Engineer: The target is a DUF6957 domain-containing protein: MLKDDSHSNRFFDRPEERMNLAGFTSLLSAGEKTSGCQLANPDAVALANLHFPSRAYCLVADWAILDIEVTTRQRKAITDRGLIPALVYALTVIEDSKGRFPPGDWVRTTLAVSFTHGCLFETKNTIYVLMGFGRRLRTDLDIALSLC

The starting minibinder is: SPARERRLMIEILVLRALGEAAGQTFLNAPLSFATPEGRRQQQIARTAGRIIEERGITDKETLPRIIIAIARRYRRQRGHLSDREVAEIIREIA

Predicted complex (target, then binder):
Amino acid sequence: MLKDDSHSNRFFDRPEERMNLAGFTSLLSAGEKTSGCQLANPDAVALANLHFPSRAYCLVADWAILDIEVTTRQRKAITDRGLIPALVYALTVIEDSKGRFPPGDWVRTTLAVSFTHGCLFETKNTIYVLMGFGRRLRTDLDIALSLC
Amino acid sequence: SPARERRLMIEILVLRALGEAAGQTFLNAPLSFATPEGRRQQQIARTAGRIIEERGITDKETLPRIIIAIARRYRRQRGHLSDREVAEIIREIA
């Protein structure tokens, strides 16, 4: 009765891929410690509102900026859309102006539109304010290829 | 502290690997705990980070193997992986 679906159990029907330890080893070296916003939360909100009036904001902690290594073609496709090949993982939402992410939630952002003042990570829909300290890592698509 | 920072980085790397396994794009919408997939991914990452820390696994060859194996199992099971399965993967590799 048991049909073994383990060979077809790839969630996205990708071919078996080779493990890429070099890419993961680079990521596991923890990246560079990076300062974000050192202001108290209300002042951080005021900073976001000053530079991006009427925009949704989200204060986050325990974050990492991931600079995504891309090919020249991929970079052009991203920059043609007004984007930067960078995103943020934040394990702790402090305050989301629209209530989309309750306090204590995590978020992975979309790609940046801009990153200014060392802490204002702008995406199309939200200004993420990177509070305190975090990390900045360079990553590539090797993880995706090893999973495909 | 160094232990906290390593735990943070392990959790982020697991989340990254799970997102890659799910074929998530970075263009359309953020992912968070507010969605069922985000909740599942957060739980997996927290469970993996906890067990890795409890077992004192710091080897830079072993950690990527664990993370990749978790992501492969998550993909194989169509975006689901229980805490027990995470523990089994870690025990098998470490």
């Amino acid at each position: 009765m048991l049909k073994d679906d383990s060979h077809s159990n790839r969630f996205f029907d990708r071919p078996e891929e080779r493990m890429n330890l070099a890419g993961f080893t680079s990521l596991l070296s923890a990246g560079e410690k990076t300062s974000g916003c050192q202001l108290a939360n209300p002042d951080a909100v005021a900073l976001a509102n000053l530079h991006f009036p009427s925009r949704a904001y989200c204060l986050v902690a325990d974050w990492a900026i991931l600079d995504i290594e891309v090919t020249t073609r991929q970079r052009k496709a991203i920059t043609d859309r007004g984007l930067i090949p960078a995103l943020v993982y934040a394990l702790t939402v402090i305050e989301d102006s629209k209530g989309r992410f309750p306090p204590g939630d995590w978020v992975r952002t979309t790609l940046a539109v801009s990153f200014t003042h060392g802490c204002l990570f702008e995406t199309k829909n939200t200004i993420y304010v990177l509070m305190g300290f975090g990390r900045r890592l360079r990553t590539d698509l090797d993880i995706a290829l090893s999973l495909c | 502290s160094p232990a906290r920072e390593r735990r943070l980085m392990i959790e982020i790397l697991v989340l990254r690997a799970l997102g890659e396994a799910a074929g998530q794009t970075f263009l359309n919408a953020p992912l968070s705990f507010a969605t069922p997939e985000g909740r599942r991914q957060q739980q997996i990452a927290r469970t993996a980070g906890r067990i890795i820390e409890e077992r004192g696994i710091t080897d830079k060859e072993t950690l990527p193997r664990i993370i990749i194996a978790i992501a492969r199992r998550y993909r194989r099971q169509r975006g689901h992986l229980s805490d027990r399965e995470v523990a089994e993967i870690i025990r098998e590799i470490a």

Analyst: All structures and binding effects here come from computation rather than measurement.

Engineer: In the binder's first helix, Glu5 forms a salt bridge with target Arg135, and Leu8 rests against target Asp62 and Leu91. What does p.Glu5Val + p.Leu8Phe do?

Analyst: Predicted binding is about the same, so the starting design remains the parent. Val5 touches Arg135 without the charge pairing, while Phe8 also reaches target Trp63 and Ala64. A loss and a gain may cancel.

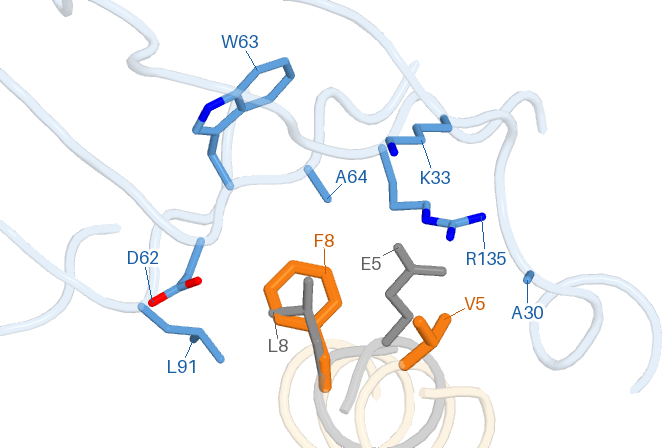
Edits p.Glu5Val + p.Leu8Phe, old side chains gray and new orange, with target Asp62, Trp63, Leu91 and Arg135 in blue. Dashes in these pictures mark polar contacts in a single prediction; some don't hold up in repeat predictions, and the text doesn't count them.

Engineer: Binder Glu11 touches target Leu91, while Arg76, in the binder's third helix, has no steady partner. What about p.Glu11Asp + p.Arg76Lys?

Analyst: This mutant is expected to hurt binding badly. It cannot be placed reliably on the target, so contacts offer no explanation.

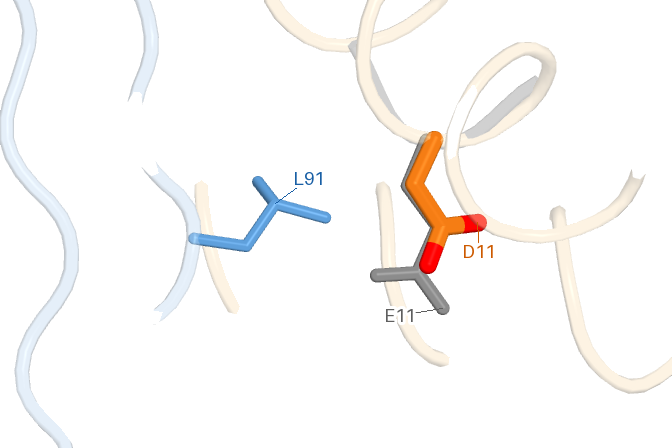
Edit p.Glu11Asp, overlaid on the parent's pose, beside target Leu91.

Engineer: And p.Ile12Tyr + p.Ala22Leu? Ile12 sits against target Tyr89 and Leu91; Ala22 makes no lasting contact.

Analyst: The pair is predicted to weaken binding greatly, and no dependable pose emerges. Tyrosine may be too bulky here, though its effect isn't isolated.

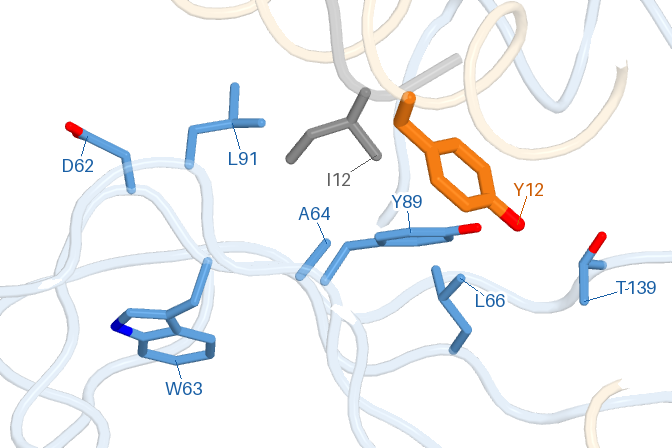
Edit p.Ile12Tyr among target Trp63, Ala64, Tyr89 and Leu91.

Engineer: Take the same Ile12 and the unengaged Arg76. How does p.Ile12Leu + p.Arg76Ser fare?

Analyst: It is expected to hurt. The binder shifts, and Leu12 keeps target Tyr89 but loses Leu91. Leucine is similarly hydrophobic, so where the side chain branches probably matters.

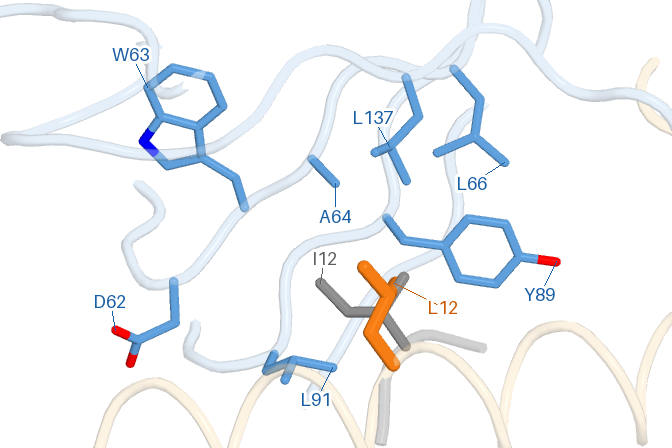
Edit p.Ile12Leu with target Leu66, Tyr89 and Leu91.

Engineer: Binder Arg4 salt-bridges target Asp62, and Ala29, in the binder's loop, hydrogen-bonds through its backbone to target Arg108. What follows from p.Arg4Tyr + p.Ala29Asp?

Analyst: Weaker binding is predicted. The pose shifts, Tyr4 hydrogen-bonds to Asp62, and Asp29 only grazes Arg108 despite their opposite charges. Losing either original interaction could be responsible.

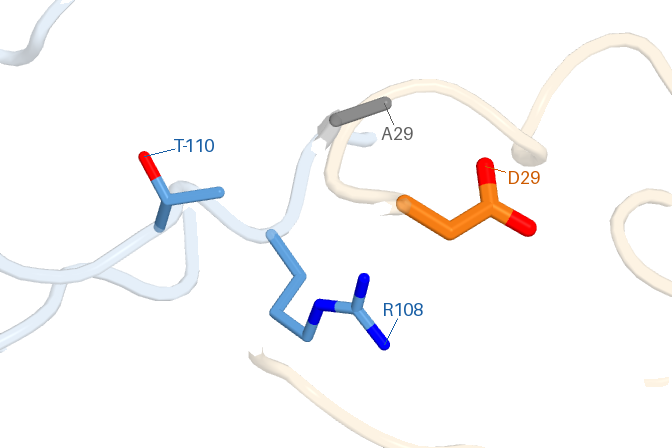
Edit p.Ala29Asp near target Arg108 and Thr110.

Engineer: What about p.Leu8Ile alone, where leucine meets target Asp62 and Leu91?

Analyst: That is predicted to strengthen binding, and the mutant becomes the parent. Ile8 keeps both partners, binder Ile12 gains target Trp63 and Ala64, and binder Phe33 gains target Trp106. Branching nearer the backbone may seat the helix more snugly.

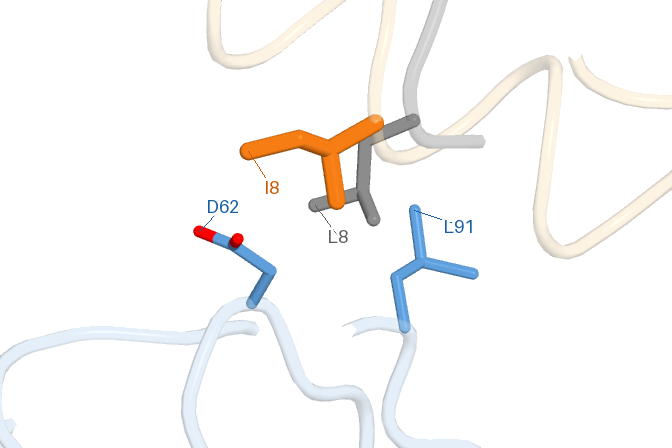
Edit p.Leu8Ile beside target Asp62 and Leu91.

Engineer: The binder's loop residue Phe26 lies among target Ile68, Leu87, Leu111 and Leu141, with a backbone hydrogen bond to Leu111. Binder Arg65 has no steady contact. What of p.Phe26Tyr + p.Arg65Met?

Analyst: Together they are expected to hurt. The binder docks differently, with Tyr26 against target Gln74, Ile78 and Leu141, and Met65 still unengaged. The original hydrophobic pocket probably accommodates a hydroxyl poorly.

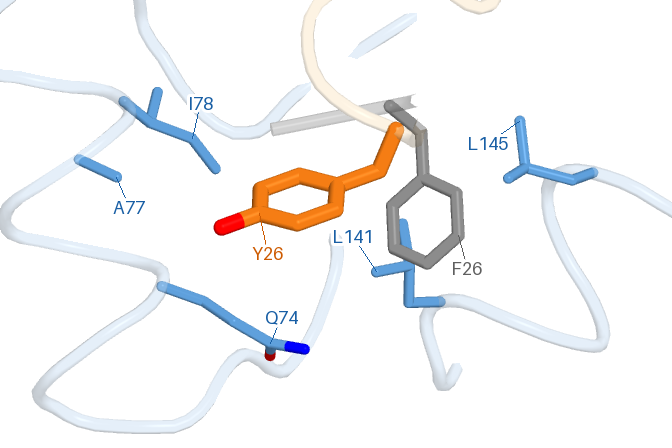
Edit p.Phe26Tyr, with the parent overlaid on the new pose, near target Gln74, Ile78 and Leu141.

Engineer: And p.Met9Thr + p.Arg46Asn? Met9 lies against target Arg135 and Leu137, while Arg46, in the second helix, brushes target Gly104.

Analyst: Binding is predicted to weaken. Thr9 scarcely reaches Arg135, and Asn46 has no stable partner. Threonine may be too short to cover methionine's patch.

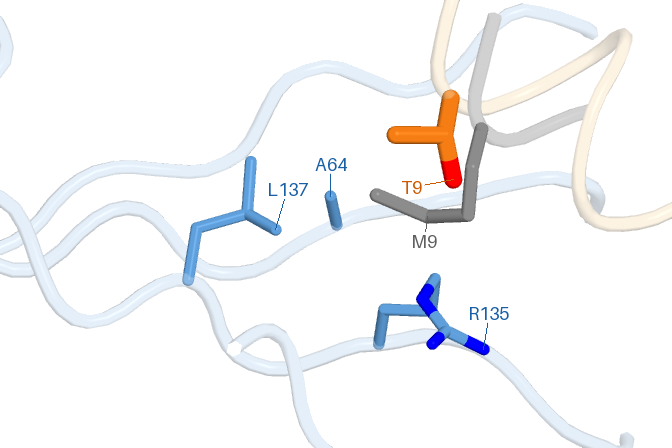
Edit p.Met9Thr with target Ala64, Arg135 and Leu137.

Engineer: Binder Glu20 contacts target Ala144 and Leu147. Pro64, in the binder's third helix, meets target Leu21, Phe24 and Leu28. What does p.Glu20Met + p.Pro64Ala do?

Analyst: It is expected to help, and both edits carry forward. Met20 only skims Leu147, Ala64 keeps Phe24, and binder Lys60 gains Leu28. Those contacts don't readily explain the improvement. Removing a charge beside nonpolar residues or relieving a helix of proline might contribute.

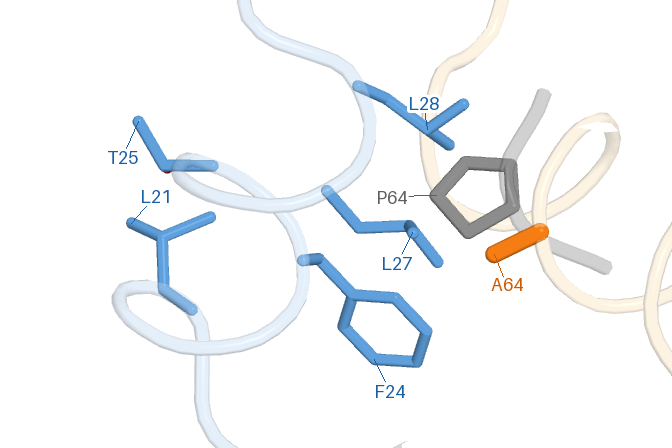
Edit p.Pro64Ala facing target Leu21, Phe24 and Leu28.

Engineer: How about p.Ile8Tyr + p.Ser32Arg? Ile8 touches target Asp62 and Leu91, and Ser32 touches target Phe101.

Analyst: The prediction is weaker binding. Tyr8 adds hydrogen bonds to the backbone of target Trp63 and Arg135, and Arg32 salt-bridges target Asp105. However, binder Phe26 and Leu31 lose their packing against target Arg108, and binder Leu13 loses target Leu27. The new polar contacts may not repay that loss.

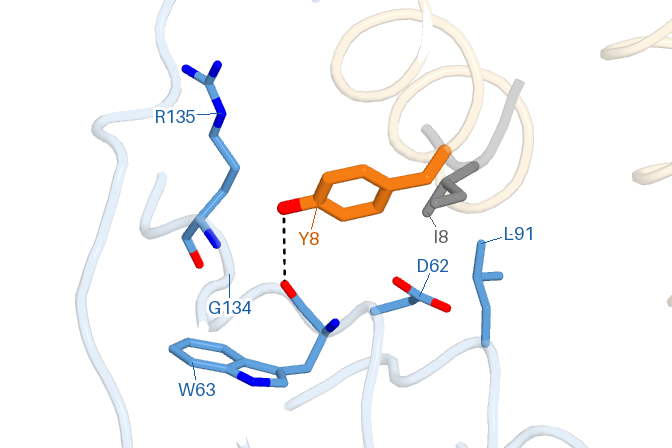
Edit p.Ile8Tyr among target Asp62, Trp63, Leu91 and Arg135.

Engineer: The parent's Ile12 contacts target Trp63, Ala64, Tyr89 and Leu91. What happens with p.Ile12Asn?

Analyst: This single edit is predicted to weaken binding severely, leaving no trustworthy pose. A polar amide probably cannot replace hydrocarbon against that nonpolar surface.

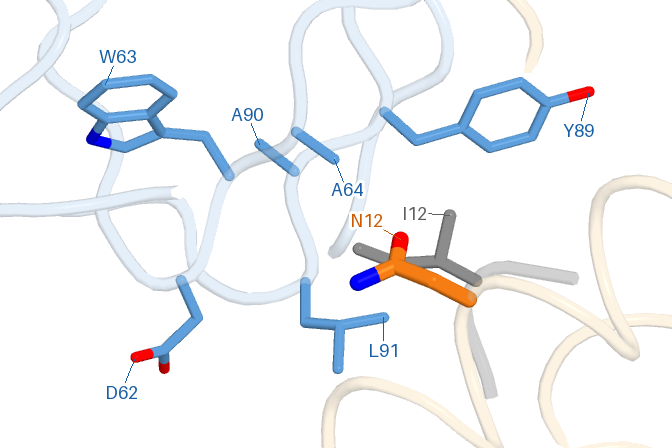
Edit p.Ile12Asn with target Trp63, Ala64, Tyr89 and Leu91.

Engineer: Binder Leu15 leans on target Tyr89 and Trp106, and binder Phe26 on target Ile68, Leu87, Arg108 and Leu111. What about p.Leu15Lys + p.Phe26Asn?

Analyst: They are expected to hurt a great deal. Lys15 keeps Trp106 and trades Tyr89 for target Leu91, while Asn26 retains only a glancing contact with Arg108. Emptying the pocket is a likely cause, though the added charge could also cost.

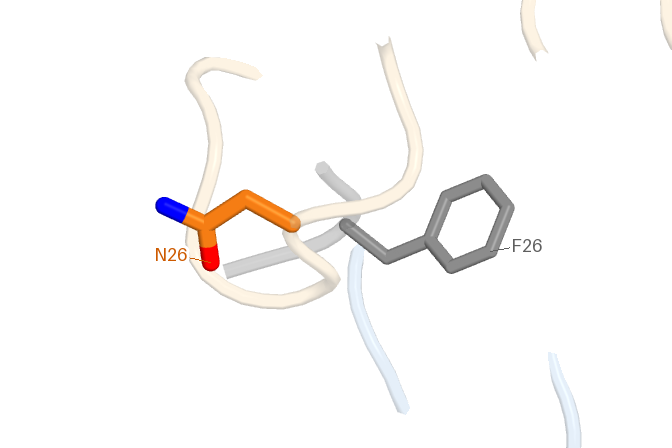
Edit p.Phe26Asn, with the parent overlaid on the new pose and no target residue close enough to draw.

Engineer: Binder Phe33 touches target Asp105 and hydrogen-bonds to it through the backbone, while binder Leu63 meets target Leu28. How does p.Phe33Gly + p.Leu63Ala fare?

Analyst: Stronger binding is predicted, making this mutant the parent. Gly33 preserves the hydrogen bond, and Ala63 hardly reaches Leu28. Both larger side chains seem dispensable. Glycine might let the loop settle, but the contacts leave the gain unexplained.

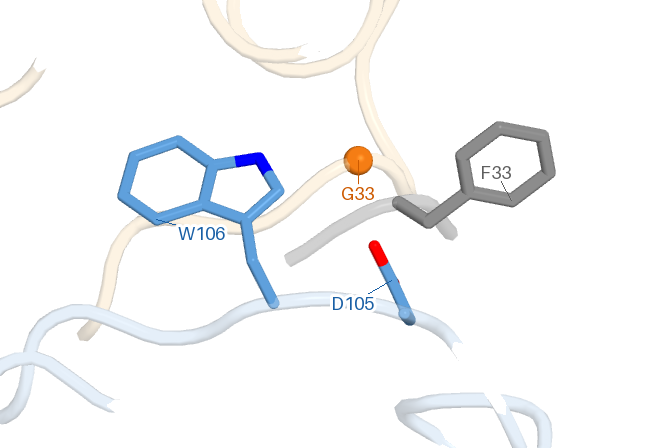
Edit p.Phe33Gly beside target Asp105 and Trp106.

Engineer: Binder Phe26 now also reaches target Ile143 and Leu145, and binder Asn28 brushes target Thr110. What does p.Phe26Asn + p.Asn28Trp give?

Analyst: Binding is predicted to weaken sharply, and the pose is uncertain. Both mutants carrying Asn26 fare badly, which suggests the ring matters, although neither isolates it.

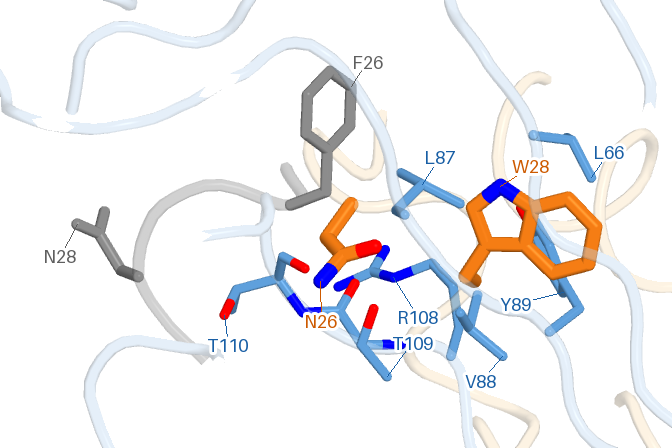
Edits p.Phe26Asn + p.Asn28Trp, overlaid on the parent's pose, near target Leu87, Arg108 and Thr110.

Engineer: And p.Arg16Ile + p.Leu31Val? Arg16 lies against target Leu66 and Tyr89. Leu31 contacts target Trp106 and Arg108, pairing backbones with the latter.

Analyst: Little change in binding is expected, so the parent stays. Ile16 keeps only Tyr89, while Val31 retains leucine's contacts. Preserving the Tyr89 contact and the loop's interactions may be enough.

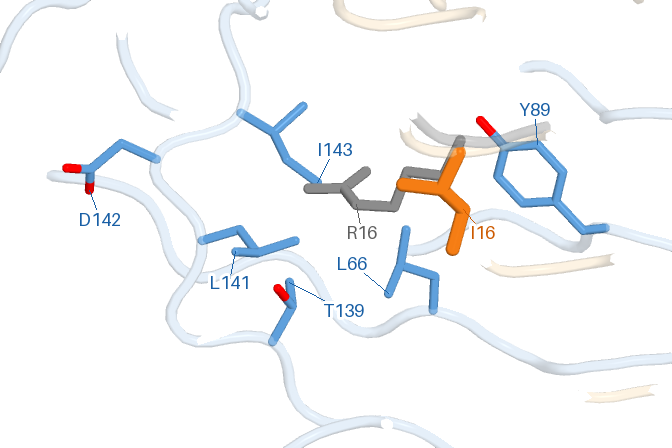
Edit p.Arg16Ile with target Leu66, Tyr89 and Leu141.

Engineer: Which design comes out best overall?

Analyst: The one carrying p.Leu8Ile + p.Glu20Met + p.Phe33Gly + p.Leu63Ala + p.Pro64Ala. It is predicted to bind far more strongly than the start, with a confidently modelled interface. Its sequence is: SPARERRIMIEILVLRALGMAAGQTFLNAPLSGATPEGRRQQQIARTAGRIIEERGITDKETAARIIIAIARRYRRQRGHLSDREVAEIIREIA

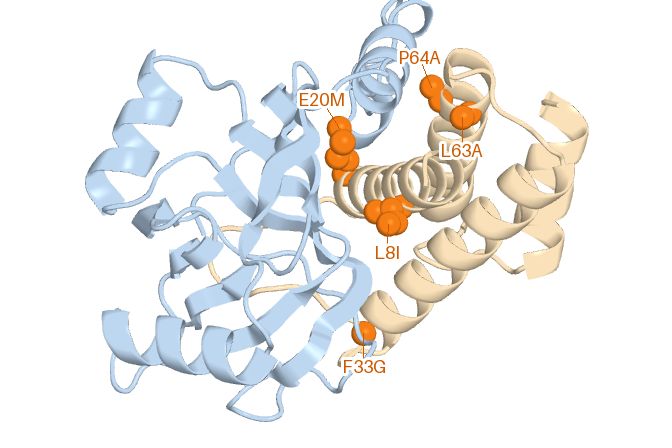
The final complex, target pale blue and binder pale orange, with side chains that differ from the start as orange spheres.

Engineer: What does this target want from a binder?

Analyst: The predictions favor a first helix that lays hydrophobic side chains on the target's strands around Tyr89, Leu91 and Leu137: isoleucine at 8 and 12, and probably Met9 and Leu15. Beside them, binder Arg4 pairs with target Asp62, and binder Glu5 with target Lys33 and Arg135.

In the binder's loop, they favor Phe26 in the pocket lined by target Ile68, Leu87 and Leu111, with backbone hydrogen bonds from positions 25, 26, 29, 31 and 33. Glycine suffices at 33, as does alanine at 63 and 64, facing the target helix that bears Phe24 and Leu28.

They disfavor asparagine at 12 and, judging from paired edits, other shapes there, polar groups at 26, shorter side chains at 9 and 11, and new polar contacts made at the expense of existing packing.